# Designing a minibinder against a DUF3168 domain-containing protein

The target was a DUF3168 domain-containing protein from Enterobacteriaceae.

Target sequence: MHADFYSLITSLIDIPLYPDFVPESATLPAASYLLVSAPEERTLDDNADLQTEGWQIRISGTTRAEANTLADQLRTGLRGAKSAVYQRIVIDSRTDESRTPGLNVAAVRIDITATLRTVS

Starting minibinder: SRRARNHLYYVLYMAMPRRGSEERRRMYQVLIEHAIRDPERFYRLVERSGGDEERLAELLEEEYRELTR

Here is the predicted structure of the unmutated complex.
């Protein structure tokens, strides 16, 4: 679950990558990943042999262009990605964020739905 | 390397003891901030754990107490 998604993201971008959020002392550019929804103990079977995970990736850059370039790189990689675990990866949205008051940091949040098949 | 450091952060986060959300977030901030500055200290903790997540969690709690003393 975390290990599989982590491995996919590290294969697509080569910047510092943190769970949950980018720490204040981190050197930019950097990104974070967070699992925001997942099936619980197979109790979320909603008429399908598929399960879904919701992920957020937040890319922080020193400039808007830098953050956008990395987000485009990630998006392109995710759309072409093949994984033994993930049957489908959908980018639900892309949002430009002002991350920290008082800091000139450009951030892009990418919301992802990753689908896993429960049948092997 | 960057990949090794990214993996270290992942492993530390996954091993941290599950406590109240505020305490866990504070612990994460302290540990990750120090791992950024001194990753070798934390590589040694992972090595000492021998791949045992519960053992690593114990070592991380001890480290957290030392760093916040």
């Amino acid at each position: 679950m975390h290990a599989d998604f982590y491995s996919l993201i590290t294969s697509l971008i080569d910047i510092p990558l943190y769970p949950d959020f980018v720490p204040e002392s981190a050197t930019l550019p950097a990104a974070s990943y967070l699992l925001v929804s997942a099936p619980e103990e197979r109790t979320l079977d909603d008429n399908a042999d598929l399960q879904t995970e919701g992920w957020q990736i937040r890319i922080s850059g020193t400039t808007r262009a830098e953050a956008n370039t990395l987000a485009d790189q990630l998006r392109t990689g995710l759309r072409g990605a093949k994984s033994a675990v993930y049957q489908r990866i959908v980018i639900d949205s892309r949002t430009d964020e002002s991350r920290t008051p008082g800091l000139n940091v450009a951030a892009v949040r990418i919301d992802i739905t990753a689908t896993l098949r429960t049948v092997s | 390397s960057r990949r090794a450091r990214n993996h270290l952060y992942y492993v530390l986060y996954m091993a941290m003891p599950r406590r109240g959300s505020e305490e866990r977030r504070r612990m994460y901030q302290v540990l990750i901030e120090h791992a950024i500055r001194d990753p070798e200290r934390f590589y040694r903790l992972v090595e000492r754990s021998g791949g045992d997540e519960e053992r690593l969690a114990e070592l991380l709690e001890e480290e957290y107490r030392e760093l916040t003393r």

All structures and binding outcomes described here came from computation, and none was measured experimentally.

## Helix 2 and nearby helix 1 positions

The first candidate, I36T in the binder's helix 2, made predicted binding much weaker. I36 had rested against target Y18 and P23, whereas the threonine version could not be placed reliably on the target. The shorter side chain may have given up nonpolar contact without reaching a polar partner.

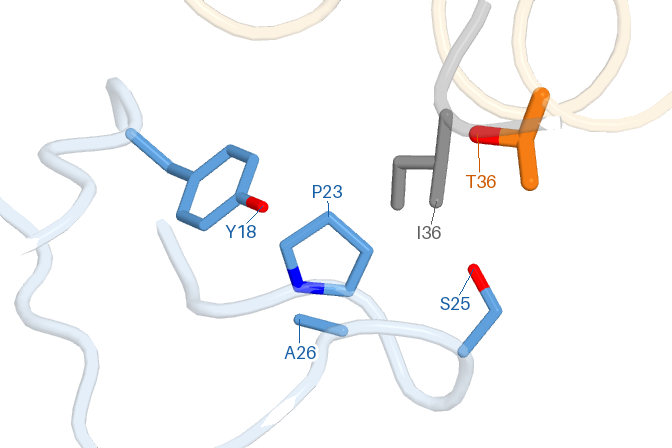
Binder replacement I36T near target Y18, P23 and S25, with the old side chain gray, the new one orange and target residues blue. Each close-up shows one of several predicted models, with close polar atoms joined by dashes; only those that persist from model to model count as bonds in the text.

R25V, also in helix 2, brought a large predicted loss. The arginine had formed a salt bridge with target D20 and leaned on target F21, but with valine the binding mode was uncertain. Valine is uncharged, short and less suited to a helix, and any of these could have mattered.

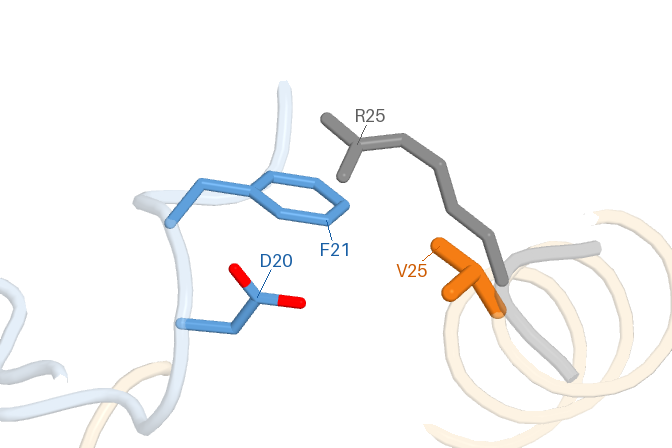
R25V overlaid on the parent's pose, beside target D20 and F21.

With Y9I in helix 1 and R37Q in helix 2, the modelled interaction got far weaker. Binder Y9 had lain against target Y18, while R37 only grazed target S25. No dependable complex emerged. Losing the aromatic ring was the likelier cause, though this candidate could not separate the replacements.

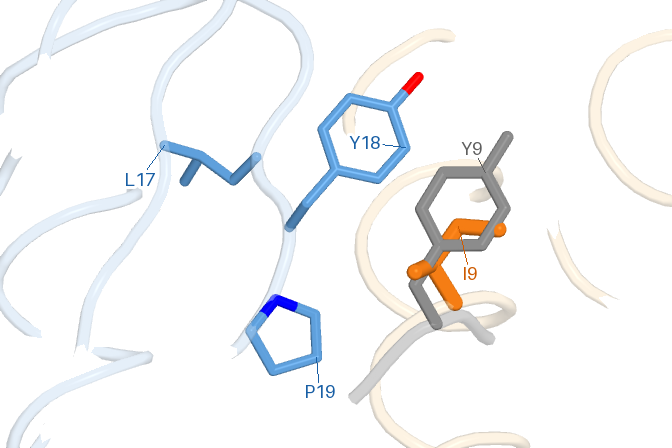
Y9I beside target L17, Y18 and P19.

Pairing H7L in helix 1 with E33D in helix 2 was predicted to be harmful. Binder L7 kept its backbone hydrogen bond to target Y6 and added nonpolar contact there. D33 still hydrogen-bonded to target S25, but lost the bond to the backbone of target E24 and sat near that residue's negative charge. Elsewhere, binder R25 lost its salt bridge and I36 left target P23. Charge repulsion was plausible, but neither replacement was tested alone.

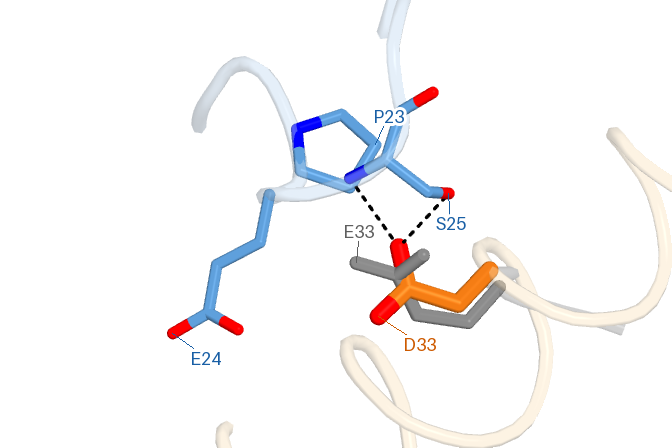
E33D beside target P23, E24 and S25.

## Around target L17 and Y18

N6Y in helix 1 weakened predicted binding sharply. The binder's asparagine had hydrogen-bonded to the backbone of target I15 and L17 while nestling against P16 and L17. The new pose was unreliable, perhaps because a bulky ring could not stand in for a small amide so near the target's main chain.

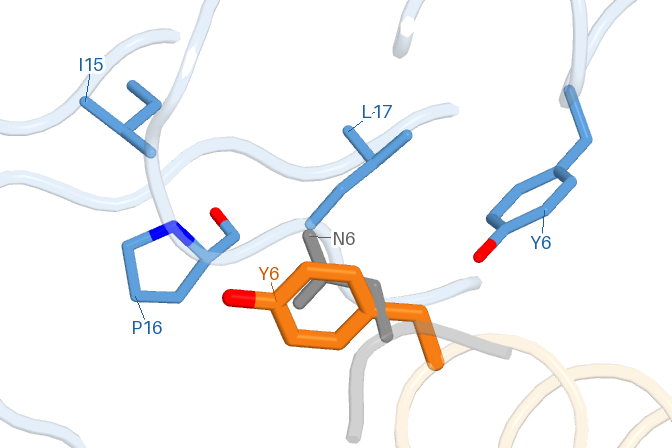
Binder N6Y beside target Y6, I15, P16 and L17.

For I32K in helix 2, the result was a large predicted loss. I32 had made hydrophobic contact with target Y18, and the lysine candidate found no convincing placement. A charged group was probably costly to bury against this surface.

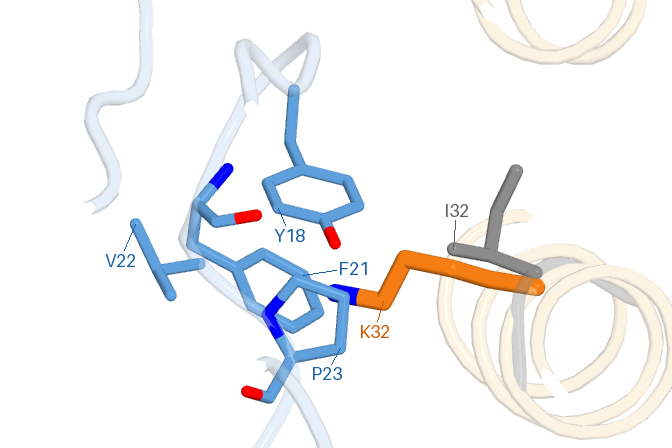
I32K overlaid on the parent's pose, near target Y18, F21 and P23.

Y9H was predicted to be very harmful. Histidine kept a ring at the binder position facing target Y18, yet left the complex poorly defined. Its smaller, more polar ring apparently could not substitute for tyrosine.

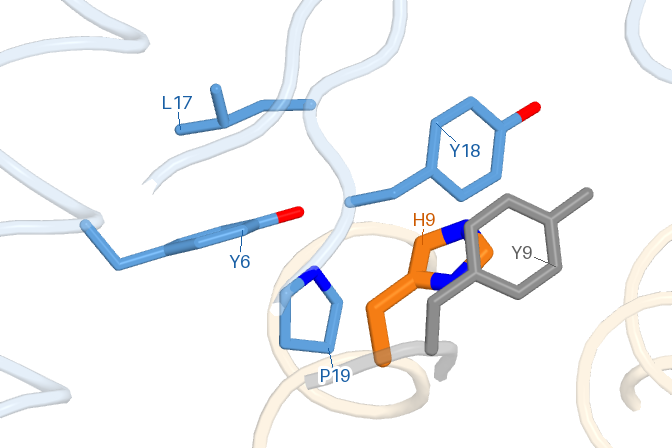
Y9H near target L17, Y18 and P19.

With I36N, the modelled interaction got stronger, and this candidate became the parent sequence. Asparagine traded isoleucine's contacts with target Y18 and P23 for a hydrogen bond to Y18, which its amide may have reached more easily than threonine's hydroxyl. Helix 1 also gained hydrogen bonds, from binder N6 to target T10 and from the H7 side chain to target Y6. Some contacts disappeared, including binder R25's salt bridge with target D20, so that bridge seemed dispensable.

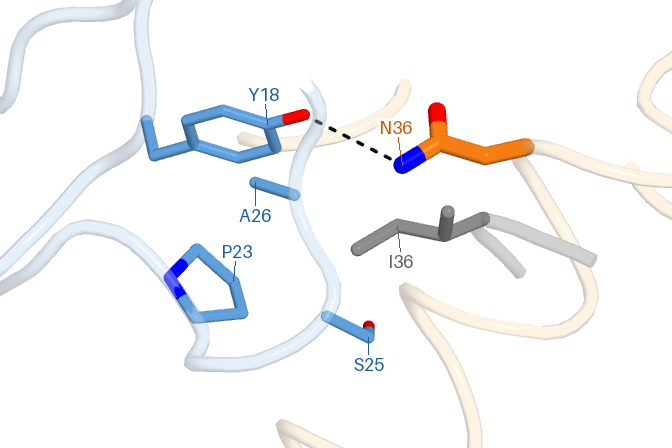
I36N near target Y18, P23 and S25.

## The contact face of helix 1

Predicted binding was much weaker after Y13W. Tryptophan still covered target P19 and D20, but lacked the hydrogen bond that binder Y13 made to D20 in the parent sequence. The bonds from binder N6 to target T10 and from the H7 side chain to target Y6 also vanished, suggesting that the larger ring had nudged the helix.

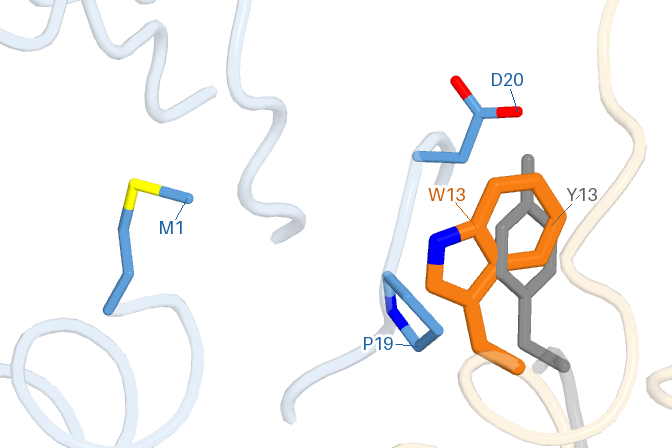
Y13W beside target M1, P19 and D20.

Y9D produced a large predicted loss. A small, charged side chain replaced the binder ring that met target Y18, and no trustworthy pose resulted. Together with the histidine and isoleucine candidates, this suggested that the site needed a broad aromatic surface.

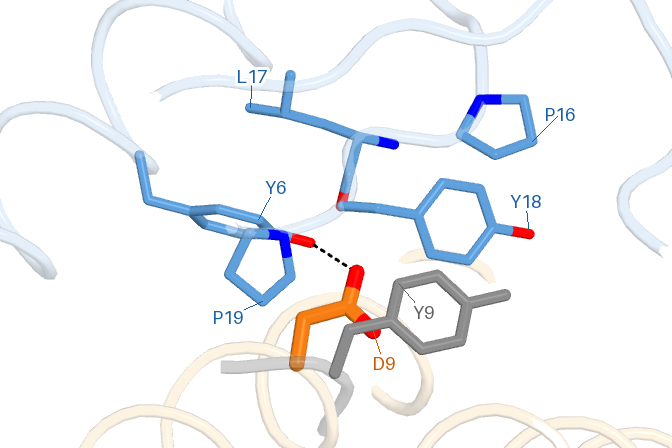
Y9D near target L17, Y18 and P19.

Combining R2V and N6I made the modelled interaction far weaker. Binder R2 had formed a salt bridge with target D14, and N6 had hydrogen-bonded to target T10 and the L17 backbone. Neither hydrophobic side chain could supply those bonds. The placement became uncertain, and the loss could not be assigned to either replacement alone.

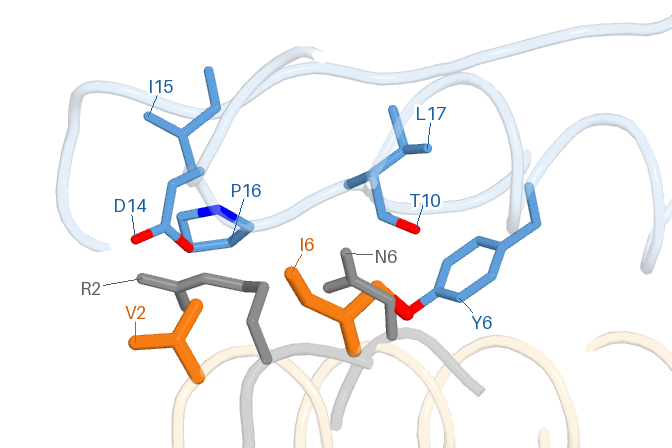
R2V and N6I near target T10, D14, I15, P16 and L17.

## Around target F21 and P23

H7R in helix 1 with Y28F in helix 2 gave a predicted gain, and both entered the parent sequence. Binder R7 lay against target Y6 without histidine's hydrogen bond. F28 kept tyrosine's contacts with target P19, F21 and P23, but dropped its bond to the P19 backbone. Phenylalanine suits such a nonpolar patch, yet the contacts did not explain the gain or show which replacement earned it.

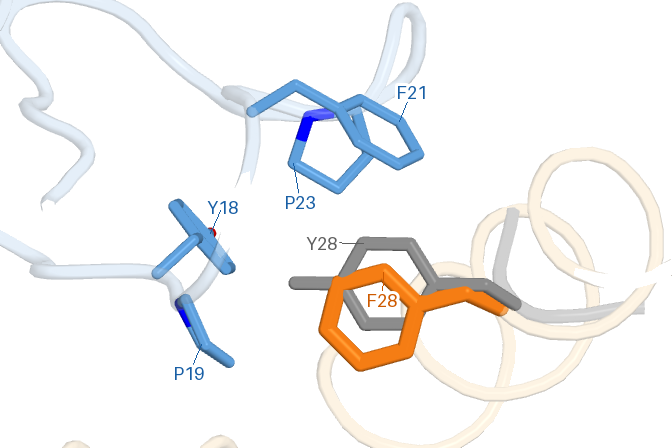
Y28F beside target P19, F21 and P23.

Y13H together with Q29W was predicted to be very harmful. Binder Y13 had hydrogen-bonded to target D20, while Q29, in helix 2, had touched target F21, P23 and E24 and bonded to the E24 backbone. The candidate's pose was doubtful. Histidine may have been too short, tryptophan too bulky, or both.

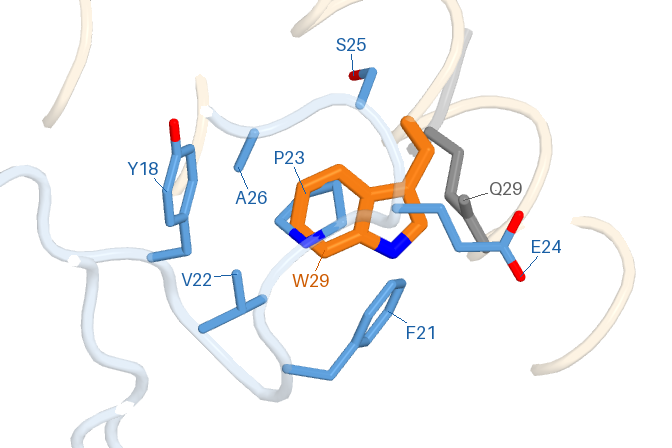
Q29W overlaid on the parent's pose, near target F21, P23 and E24.

Q29N alone was predicted to be helpful and was carried into the parent sequence. The shorter amide kept the hydrogen bond to the target E24 backbone and the contacts with F21 and E24, while giving up P23. Binder M14 also gained contact with target M1. Asparagine may have made the same bond with less flexibility to lose, though the contacts did not settle this.

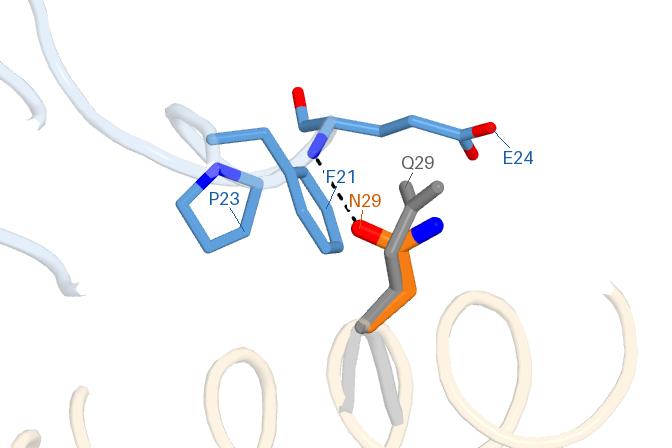
Q29N beside target F21, P23 and E24.

## The N-terminal end of helix 1

R3Q left predicted binding essentially unchanged, so the parent sequence kept its arginine. Binder R3 had only brushed target S7, T10 and S11, whereas glutamine hydrogen-bonded to S7 and sat against S7 and T10. Binder M14 meanwhile lost contact with target M1. The added bonds may have been worth little at an edge where water could compete.

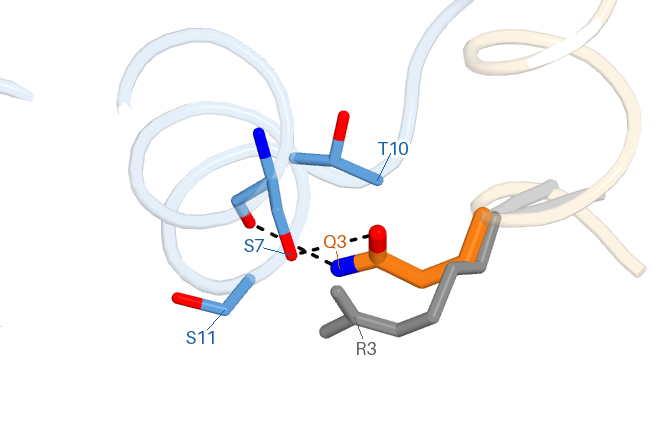
R3Q beside target S7, T10 and S11.

R2E led to much weaker predicted binding. Binder R2 had stretched along target D14, I15 and P16, forming a salt bridge with D14. With glutamate, the complex could not be modelled with confidence, consistent with attraction to D14 turning into repulsion.

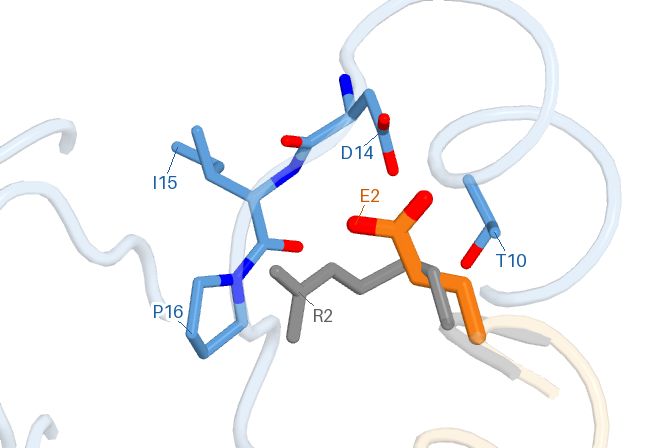
R2E overlaid on the parent's pose, near target D14, I15 and P16.

## The interface as a whole

The best design carried H7R, Y28F, Q29N and I36N. Its predicted binding was much stronger than that of the starting design, and its interface was modelled with confidence.

Final sequence: SRRARNRLYYVLYMAMPRRGSEERRRMFNVLIEHANRDPERFYRLVERSGGDEERLAELLEEEYRELTR

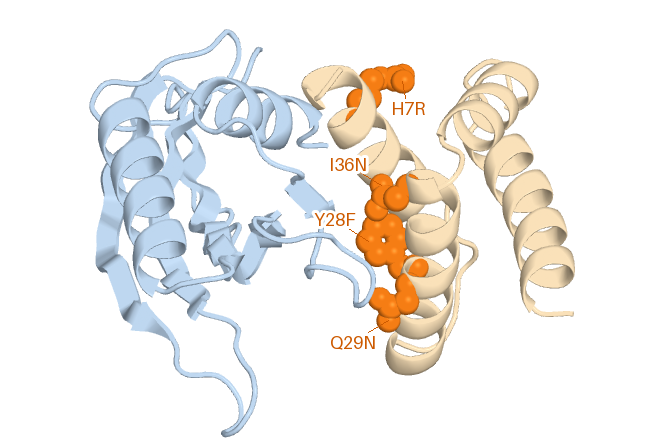
The final complex, with the target pale blue, the binder pale orange and side chains that differ from the start as orange spheres.

The predictions favored a binder that surrounded target Y18 with tyrosine at position 9, a hydrophobic isoleucine at 32 and a hydrogen-bonding asparagine at 36. On helix 1, they favored a positive charge at 2 for target D14, a small amide at 6 for the target's I15–L17 backbone, and tyrosine at 13 for target P19 and D20. On helix 2, they favored keeping R25 beside target F21 and using asparagine at 29 for the target E24 backbone. Binder F28 and R7 were supported only as a pair, while position 3 accepted either arginine or glutamine.

The predictions argued against smaller or charged side chains at binder position 9, larger rings at 6 and 13, glutamate at 2, lysine at 32, valine at 25 and threonine at 36. More tentatively, they disfavored aspartate at 33, close to target E24.